Edits to a minibinder against Klebsiella pneumoniae SbmC

The starting design is a 70-residue minibinder that lays its first and fourth helices against the DNA gyrase inhibitor SbmC from Klebsiella pneumoniae. All structures and binding outcomes here come from computation, and none has been measured.

Target sequence: MTTLGKKTIAGFHLVGPWDHTVKQGFEQLMMWVENHQVPAREWVAVYYDNPEEVPAEKLRCATAVAVDEDYVIPANSEGVILAAIAGGDYACARARVVDYDFATPWMQFFDSLQQSTAYRIAPQPCFEVYLNDGNHDGYWDIDMYVPVERVAS

Starting design: SNKLGAEQLARILEMFYPSEELREAIRELAEAPEEEVEEGIEEVERVLRERGVKEKSIELFKRMARRIFL

Here is the predicted structure of the unmutated complex.
């Protein structure tokens, strides 16, 4: 598993069902990045809530790009915020997504983590990093990050 | 524990298929006594099919749920 440093991100915070708001958020993000020539490094989606505990209409997510720690949001960037993905211990898995089936690799990853004796899933946000433009390439390569805690033995 | 596994299963399913009906079905499965677990799994399966979830994902859910609750 991986210990990450804090990651500074810039993008949009959205509230509502994630199957709707993530798509809406990336549409807004793509326009902002293009219009302002943002020096985007990584494209990410961050899932701030536990949907078991939070109604769908109140779920929070962000669609964002990783930026340098000293990045300043340019003028006329209405709605754009700076935020961070917390540093800490994460499990990471890479997958190829075809036919927009993001659910299967995430379920497989959670399944493998549930079988782990070394780690348990922590309640902090999960996130995913998009390694390519799947609308252009016909598939998405993604890194999935799940916060974890070491199990004391 | 069953509670920790159930929370993680709910988290991943609702991440992709957020709905009050799914959330309630998962909660009922997590609270079910052992003899009712298969019925609870079938109810979540029904909800997932109504949402148009692919059969591969439904079969994966069923394997995870049986491991957690049985």
């Amino acid at each position: 598993m991986t210990t990450l440093g804090k990651k500074t991100i810039a993008g949009f915070h959205l509230v509502g069902p994630w199957d709707h708001t993530v798509k809406q958020g990336f549409e807004q993000l793509m326009m902002w990045v293009e219009n302002h020539q943002v020096p985007a490094r990584e494209w990410v989606a961050v899932y701030y809530d536990n949907p078991e505990e939070v109604p769908a209409e109140k779920l929070r997510c962000a669609t964002a790009v990783a930026v340098d720690e000293d990045y300043v949001i340019p003028a006329n960037s209405e709605g754009v915020i700076l935020a961070a993905i917390a540093g800490g211990d994460y499990a990471c898995a890479r997958a190829r997504v075809v036919d927009y089936d993001f659910a299967t690799p995430w379920m497989q990853f959670f399944d493998s983590l549930q079988q782990s004796t070394a780690y348990r899933i922590a309640p902090q946000p999960c996130f995913e990093v998009y390694l390519n433009d799947g609308n252009h390439d016909g598939y998405w390569d993604i890194d999935m990050y799940v916060p974890v805690e070491r199990v004391a033995s | 524990s069953n509670k920790l596994g159930a929370e993680q299963l709910a988290r991943i399913l609702e991440m992709f298929y957020p709905s009050e009906e799914l959330r309630e079905a998962i909660r009922e499965l997590a609270e079910a006594p052992e003899e009712e677990v298969e019925e609870g799994i079938e109810e979540v399966e029904r909800v997932l099919r109504e949402r148009g979830v692919k059969e591969k994902s439904i079969e994966l859910f069923k394997r995870m749920a049986r491991r957690i609750f049985l």

The binder's Ile12, Met15 and Phe16 gather around the target's Trp106, while binder Arg11 reaches the target backbone at Ala122 and Gln124. The fourth helix follows the target helix from Thr104 to Gln115. Each round is compared with the working design, the best one so far.

Round 1 makes the edit E20F in the binder's second helix, where Glu20 lies near the like charge of the target's Glu57. Set against the working design, the variant is predicted to bind less well. It has no reliable placement on the target, so contacts cannot explain the loss.

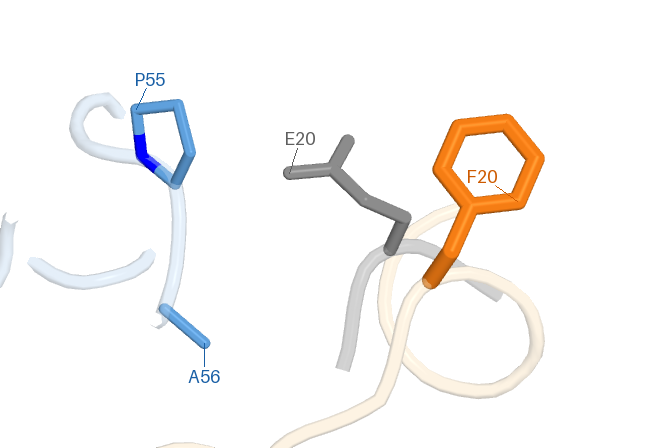
E20F beside target Pro55 and Ala56, with the old side chain gray, the new one orange and target residues blue. Throughout, dashed lines are the polar contacts of just the one model drawn; only those that persist from model to model count as bonds in the text.

Round 2 replaces the same glutamate with a flexible side chain, E20M. The predicted result is a loss of binding, again with an uncertain placement. Since both nonpolar replacements fare worse, the glutamate may be useful in itself, perhaps by stabilizing the start of its helix.

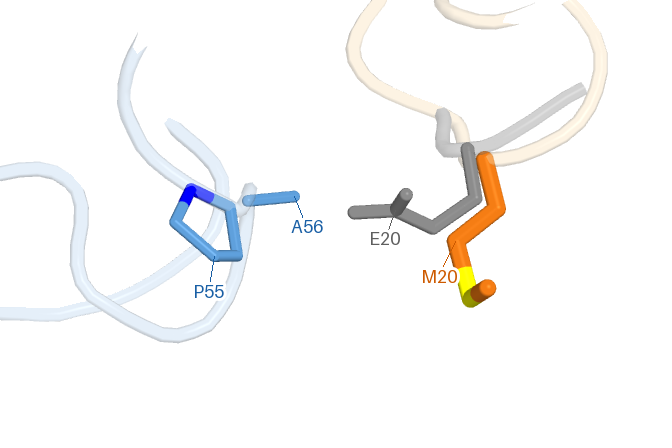
E20M, laid onto the earlier design's pose, near target Pro55 and Ala56.

Round 3 tries F61Y in the fourth helix, where Phe61 only grazes the target's Met107. The edit weakens predicted binding. No dependable complex emerges, but the added hydroxyl may sit poorly in a spot shaped for phenylalanine.

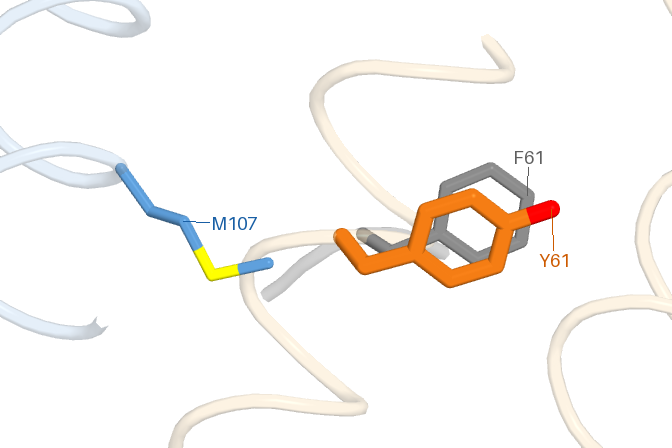
F61Y near target Met107.

In round 4, M64Q changes a methionine resting against the target's Phe110 and Asp111. The variant's computed binding is inferior to the working design's. Its position on the target is unresolved; plausibly a polar amide is a poor cover for the Phe110 ring.

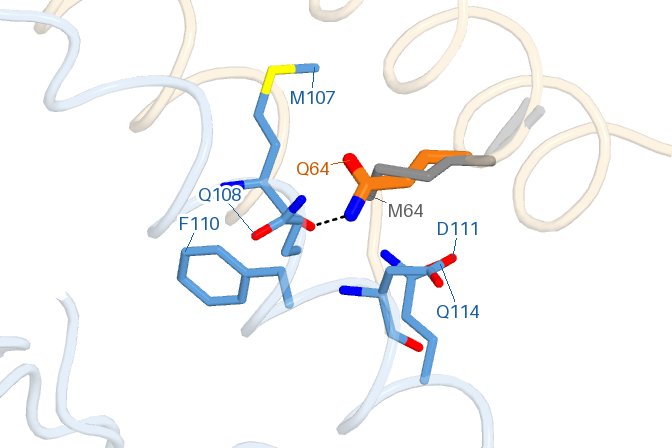
M64Q with target Met107, Gln108, Phe110, Asp111 and Gln114.

Round 5 combines E7R, E14G and K54Y. Binder Glu7 lies against the like-charged target Glu52, Glu14 against Pro51 and Lys54 against Asp101. The result is a large predicted gain, and all three edits enter the working design. Arg7 forms salt bridges with Glu52 and Glu53, while Gly14 and Tyr54 only brush their neighbors. Binder Gln8 gains a hydrogen bond to target Gln114, and Arg11 one to Asn50. Turning repulsion into attraction is a plausible cause, but no edit can be credited separately.

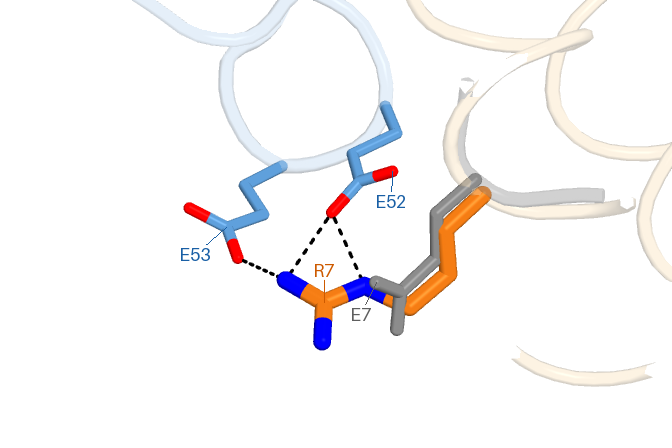
E7R with target Glu52 and Glu53.

Round 6 makes A10L in the first helix, where Ala10 touches the target's Glu52. The edit lowers modelled affinity. Leu10 still meets Glu52, and binder Arg27 gains a hydrogen bond to that residue's backbone, but Gln8 loses contact with target Ile121. The bulkier side chain may nudge the helix out of place.

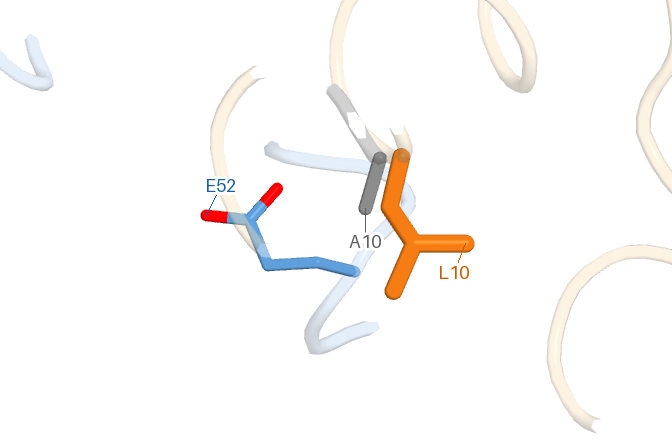
A10L beside target Glu52.

Round 7 makes I26L in the second helix, at a residue with no steady target contact. Predicted binding is superior to the working design's, and the edit is kept. Leu26 also stays off the target, and Arg7 loses its salt bridge to Glu53, so contacts do not explain the gain. Leucine may suit the binder's own helix or packing better.

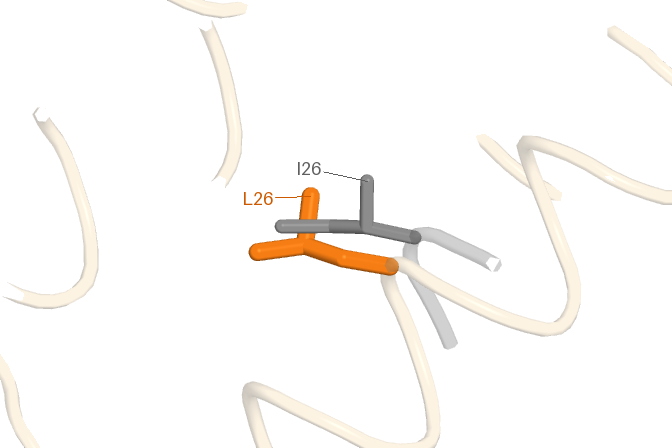
I26L, with no target residue close enough to be drawn.

Round 8 tries Y54M in a binder loop. Tyr54 by now lies against the target's Asp101 and hydrogen-bonds to the backbone of Asp99. The prediction is rough parity, so tyrosine stays. Met54 keeps the Asp101 contact without the hydrogen bond, and binder Tyr17 leaves target Ala103. That bond appears dispensable.

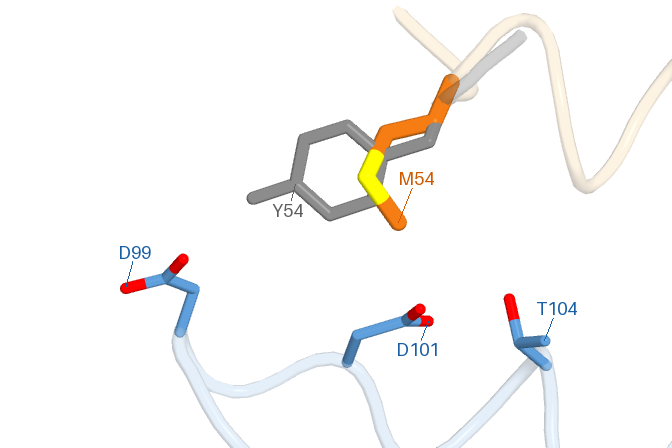
Y54M with target Asp99, Asp101 and Thr104.

In round 9, L13F enlarges a first-helix residue that rests on the target's Met107. The edit sharply weakens predicted binding. Phe13 keeps that contact, binder Tyr17 and Ser57 also reach Met107, and Arg7 regains Glu53. However, Gln8 leaves target Gln114 and Tyr54 loses its bond to Asp99, suggesting that the ring shifts how the binder sits.

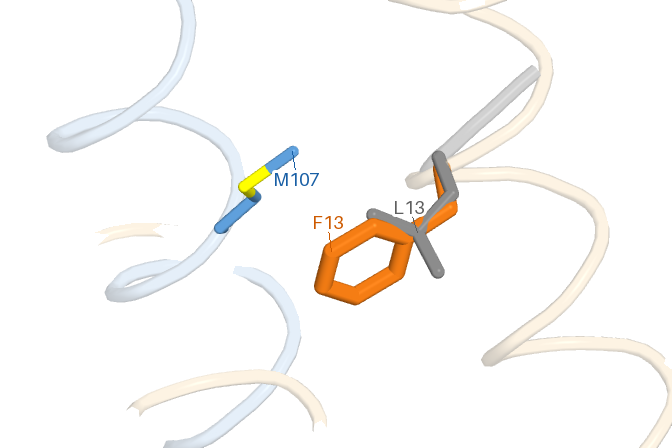
L13F against target Met107.

Round 10 makes R11P. Arg11 touches the target's Phe110 and hydrogen-bonds to Asn50 and the backbone of Ala122 and Gln124. The variant is predicted to be far inferior to the working design and has no convincing placement. Proline cannot supply those bonds and probably distorts the helix too.

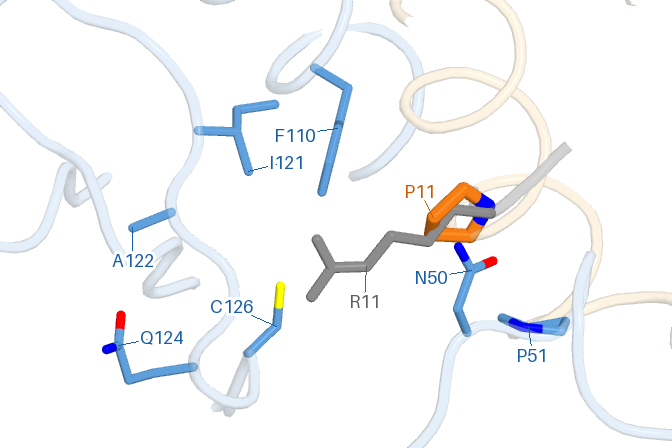
R11P among target Asn50, Pro51, Phe110, Ala122 and Gln124.

Round 11 returns to A10L, now with Leu26 present and Ala10 still against the target's Glu52. The computed result is a large loss of binding. Leu10 again touches Glu52 and Arg27 reaches its backbone, but binder Gly5 loses its backbone hydrogen bond to target Gln114. In both backgrounds, extra bulk here seems to unsettle the start of the helix.

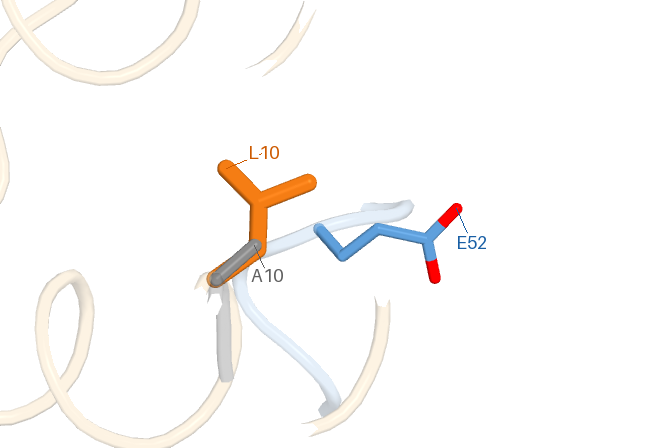
A10L in the Leu26 background, beside target Glu52.

Round 12 makes S57V in the fourth helix, where Ser57 hydrogen-bonds to the target's Thr104. The edit strengthens predicted binding and is carried forward. Val57 nestles against Ala103 and Met107, binder Met64 also reaches Met107, and Arg7 recovers its bridge to Glu53, though Lys56 leaves Thr104. Covering this nonpolar patch is probably worth more than the serine's hydrogen bond.

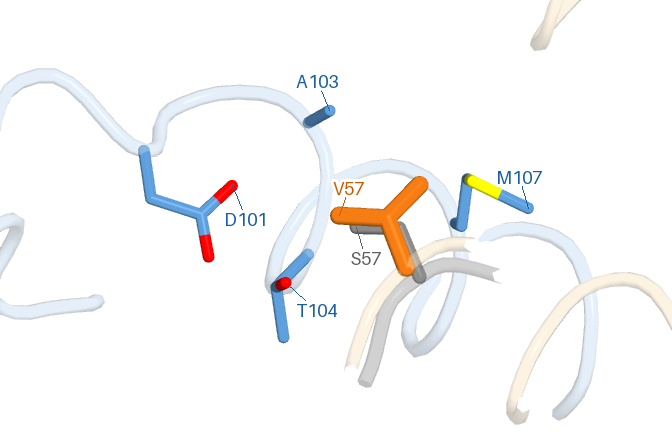
S57V with target Asp101, Ala103, Thr104 and Met107.

Round 13 tries I68N near the binder's end, where Ile68 skims the target's Gln114. Modelled binding is inferior to the working design's. Asn68 has equally little contact, but binder Arg11 loses its hydrogen bond to Asn50, and Arg23 its bond to the Pro51 backbone. The effect looks indirect, perhaps through looser packing within the binder.

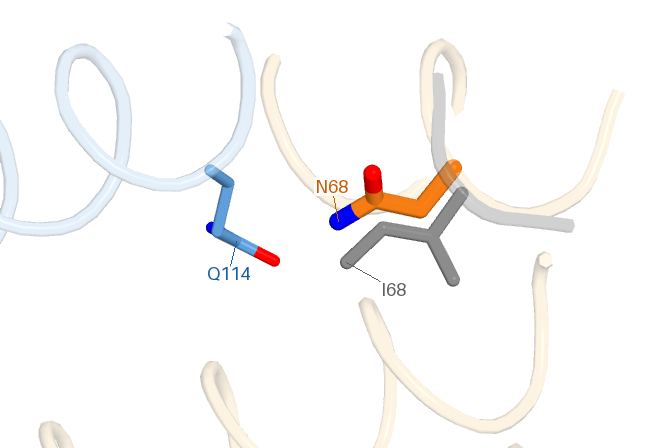
I68N near target Gln114.

Round 14 makes R11I, replacing the arginine that bonds to target Asn50, Ala122 and Gln124 and touches Phe110 and Pro123. The outcome is a large predicted loss, with no trustworthy bound arrangement. Isoleucine fits a helix better than proline, so the shared deficit is likely arginine's reach and hydrogen bonding.

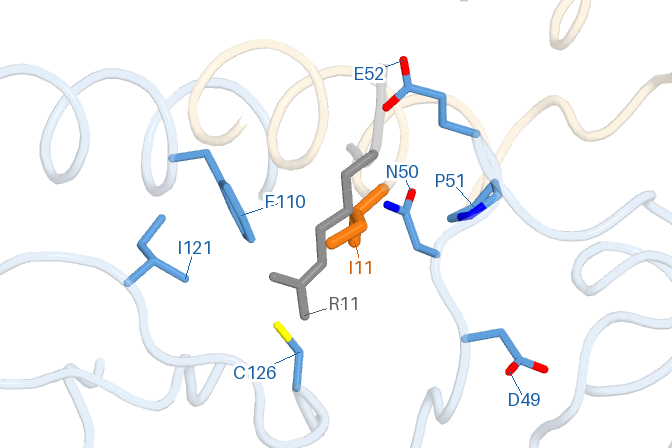
R11I among target Asn50, Pro51, Phe110 and Ile121.

Round 15 combines R11H, L13Y and I68N. Arg11 holds the same hydrogen-bond network, Leu13 rests on target Met107, and Ile68 grazes Gln114. Together the edits greatly weaken predicted binding and leave the placement uncertain. The blame cannot be divided, although edits at each position have already fared worse alone.

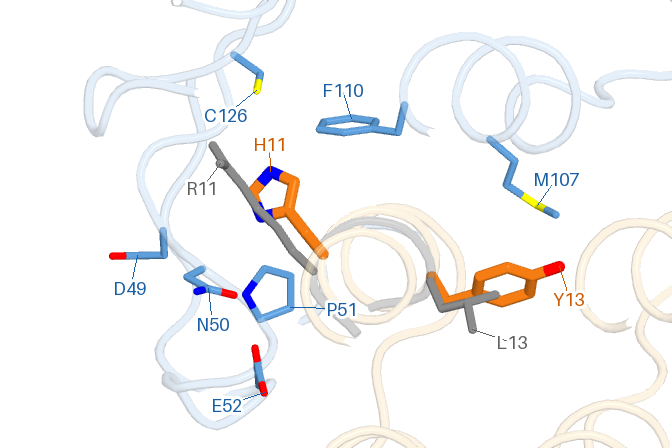
R11H and L13Y with target Asn50, Pro51, Met107 and Phe110.

Round 16 makes F61I, where Phe61 has only marginal contact with the target's Met107. Predicted binding is far below the working design's. Ile61 meets Met107 more fully and binder Tyr17 moves there from Ala103, but Gly5 and Gln8 lose their hydrogen bonds to Gln114. Taken with F61Y, this suggests that phenylalanine's particular shape and nonpolar character help position the binder's helices.

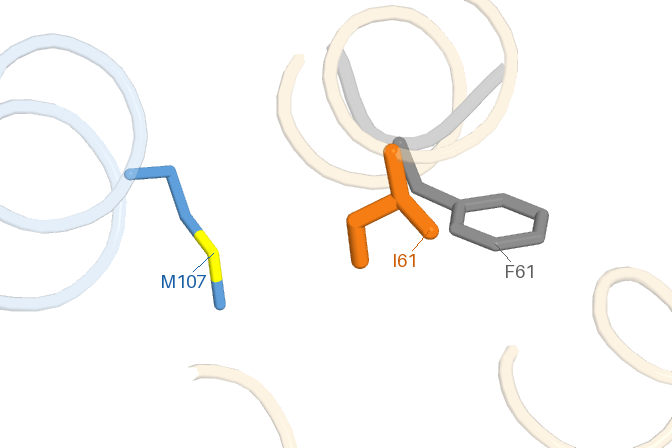
F61I next to target Met107.

In round 17, M15Q changes a residue tucked against the target's Trp18, Tyr47 and Trp106. The computed result is a loss of affinity. Gln15 keeps Trp18 and Tyr47 but not Trp106, while binder Arg7 loses its salt bridges and Arg23 its bond to Pro51. This aromatic pocket seems to prefer methionine to a polar side chain of similar length.

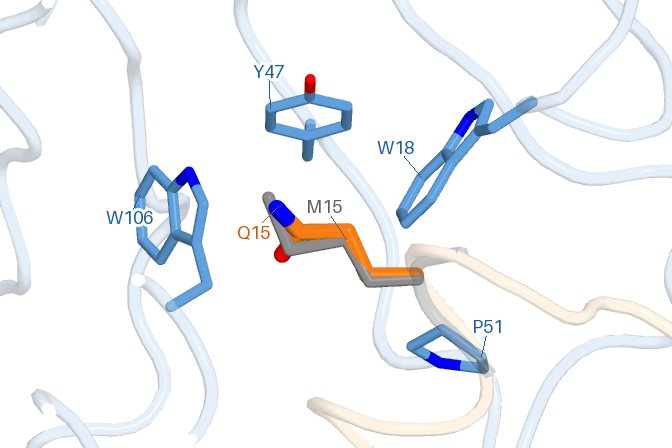
M15Q with target Trp18, Tyr47, Pro51 and Trp106.

Round 18 makes G14Y, where Gly14 scarcely meets the target's Pro51. The edit greatly weakens predicted binding. Tyr14 lies against Pro51 and Glu52, binder Arg23 bonds to the Val54 backbone, and Ile68 settles on Gln114. Yet Gln8 loses Gln114 and Arg11 loses its bond to Asn50, so the ring may wedge the helix away from its partners.

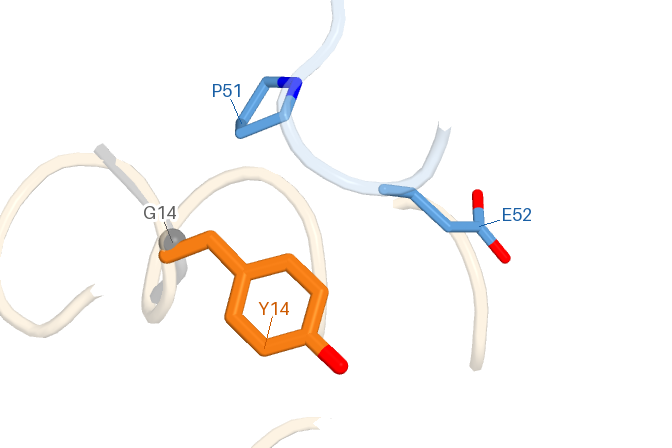
G14Y against target Pro51 and Glu52.

The best design overall is the one from round 12, carrying E7R, E14G, I26L, K54Y and S57V. It is predicted to bind far better than the start, with a confidently modelled interface.

Final design: SNKLGARQLARILGMFYPSEELREALRELAEAPEEEVEEGIEEVERVLRERGVYEKVIELFKRMARRIFL

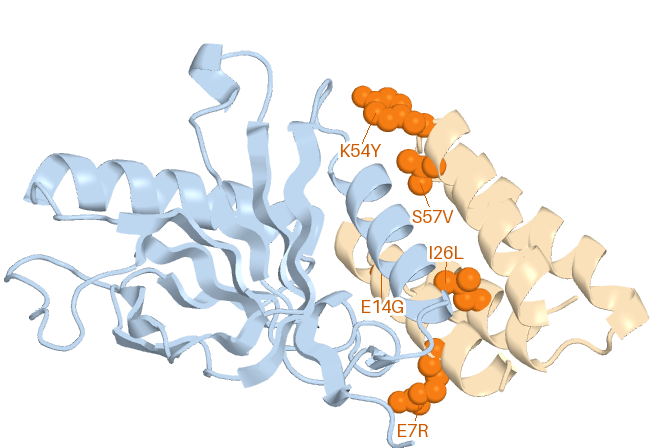
The final complex, with the target pale blue, the binder pale orange and side chains that differ from the start as orange spheres.

The predictions favor a binder that covers the target's nonpolar surface around Trp106, Met107 and Phe110. That means methionine at binder positions 15 and 64, leucine at 13 and a compact nonpolar residue such as valine at 57. Ile12 and Phe16 also sit centrally, though neither was varied. Among polar contacts, they favor arginine at 11, reaching target Asn50 and the Ala122 and Gln124 backbone. Arginine at 7 complements Glu52 and Glu53, but was introduced only alongside other edits. Hydrogen bonds from binder Gly5 and Gln8 to target Gln114 also seem worth preserving, as several large predicted losses break one or both.

At the margins, the predictions favor small residues at binder positions 10 and 14, along with Glu20, Leu26, Phe61 and Ile68, while position 54 accepts tyrosine or methionine. They disfavor replacing Arg11, putting glutamine at 15 or 64, and adding bulk at 10, 13 or 14, where new contacts come at the cost of established ones.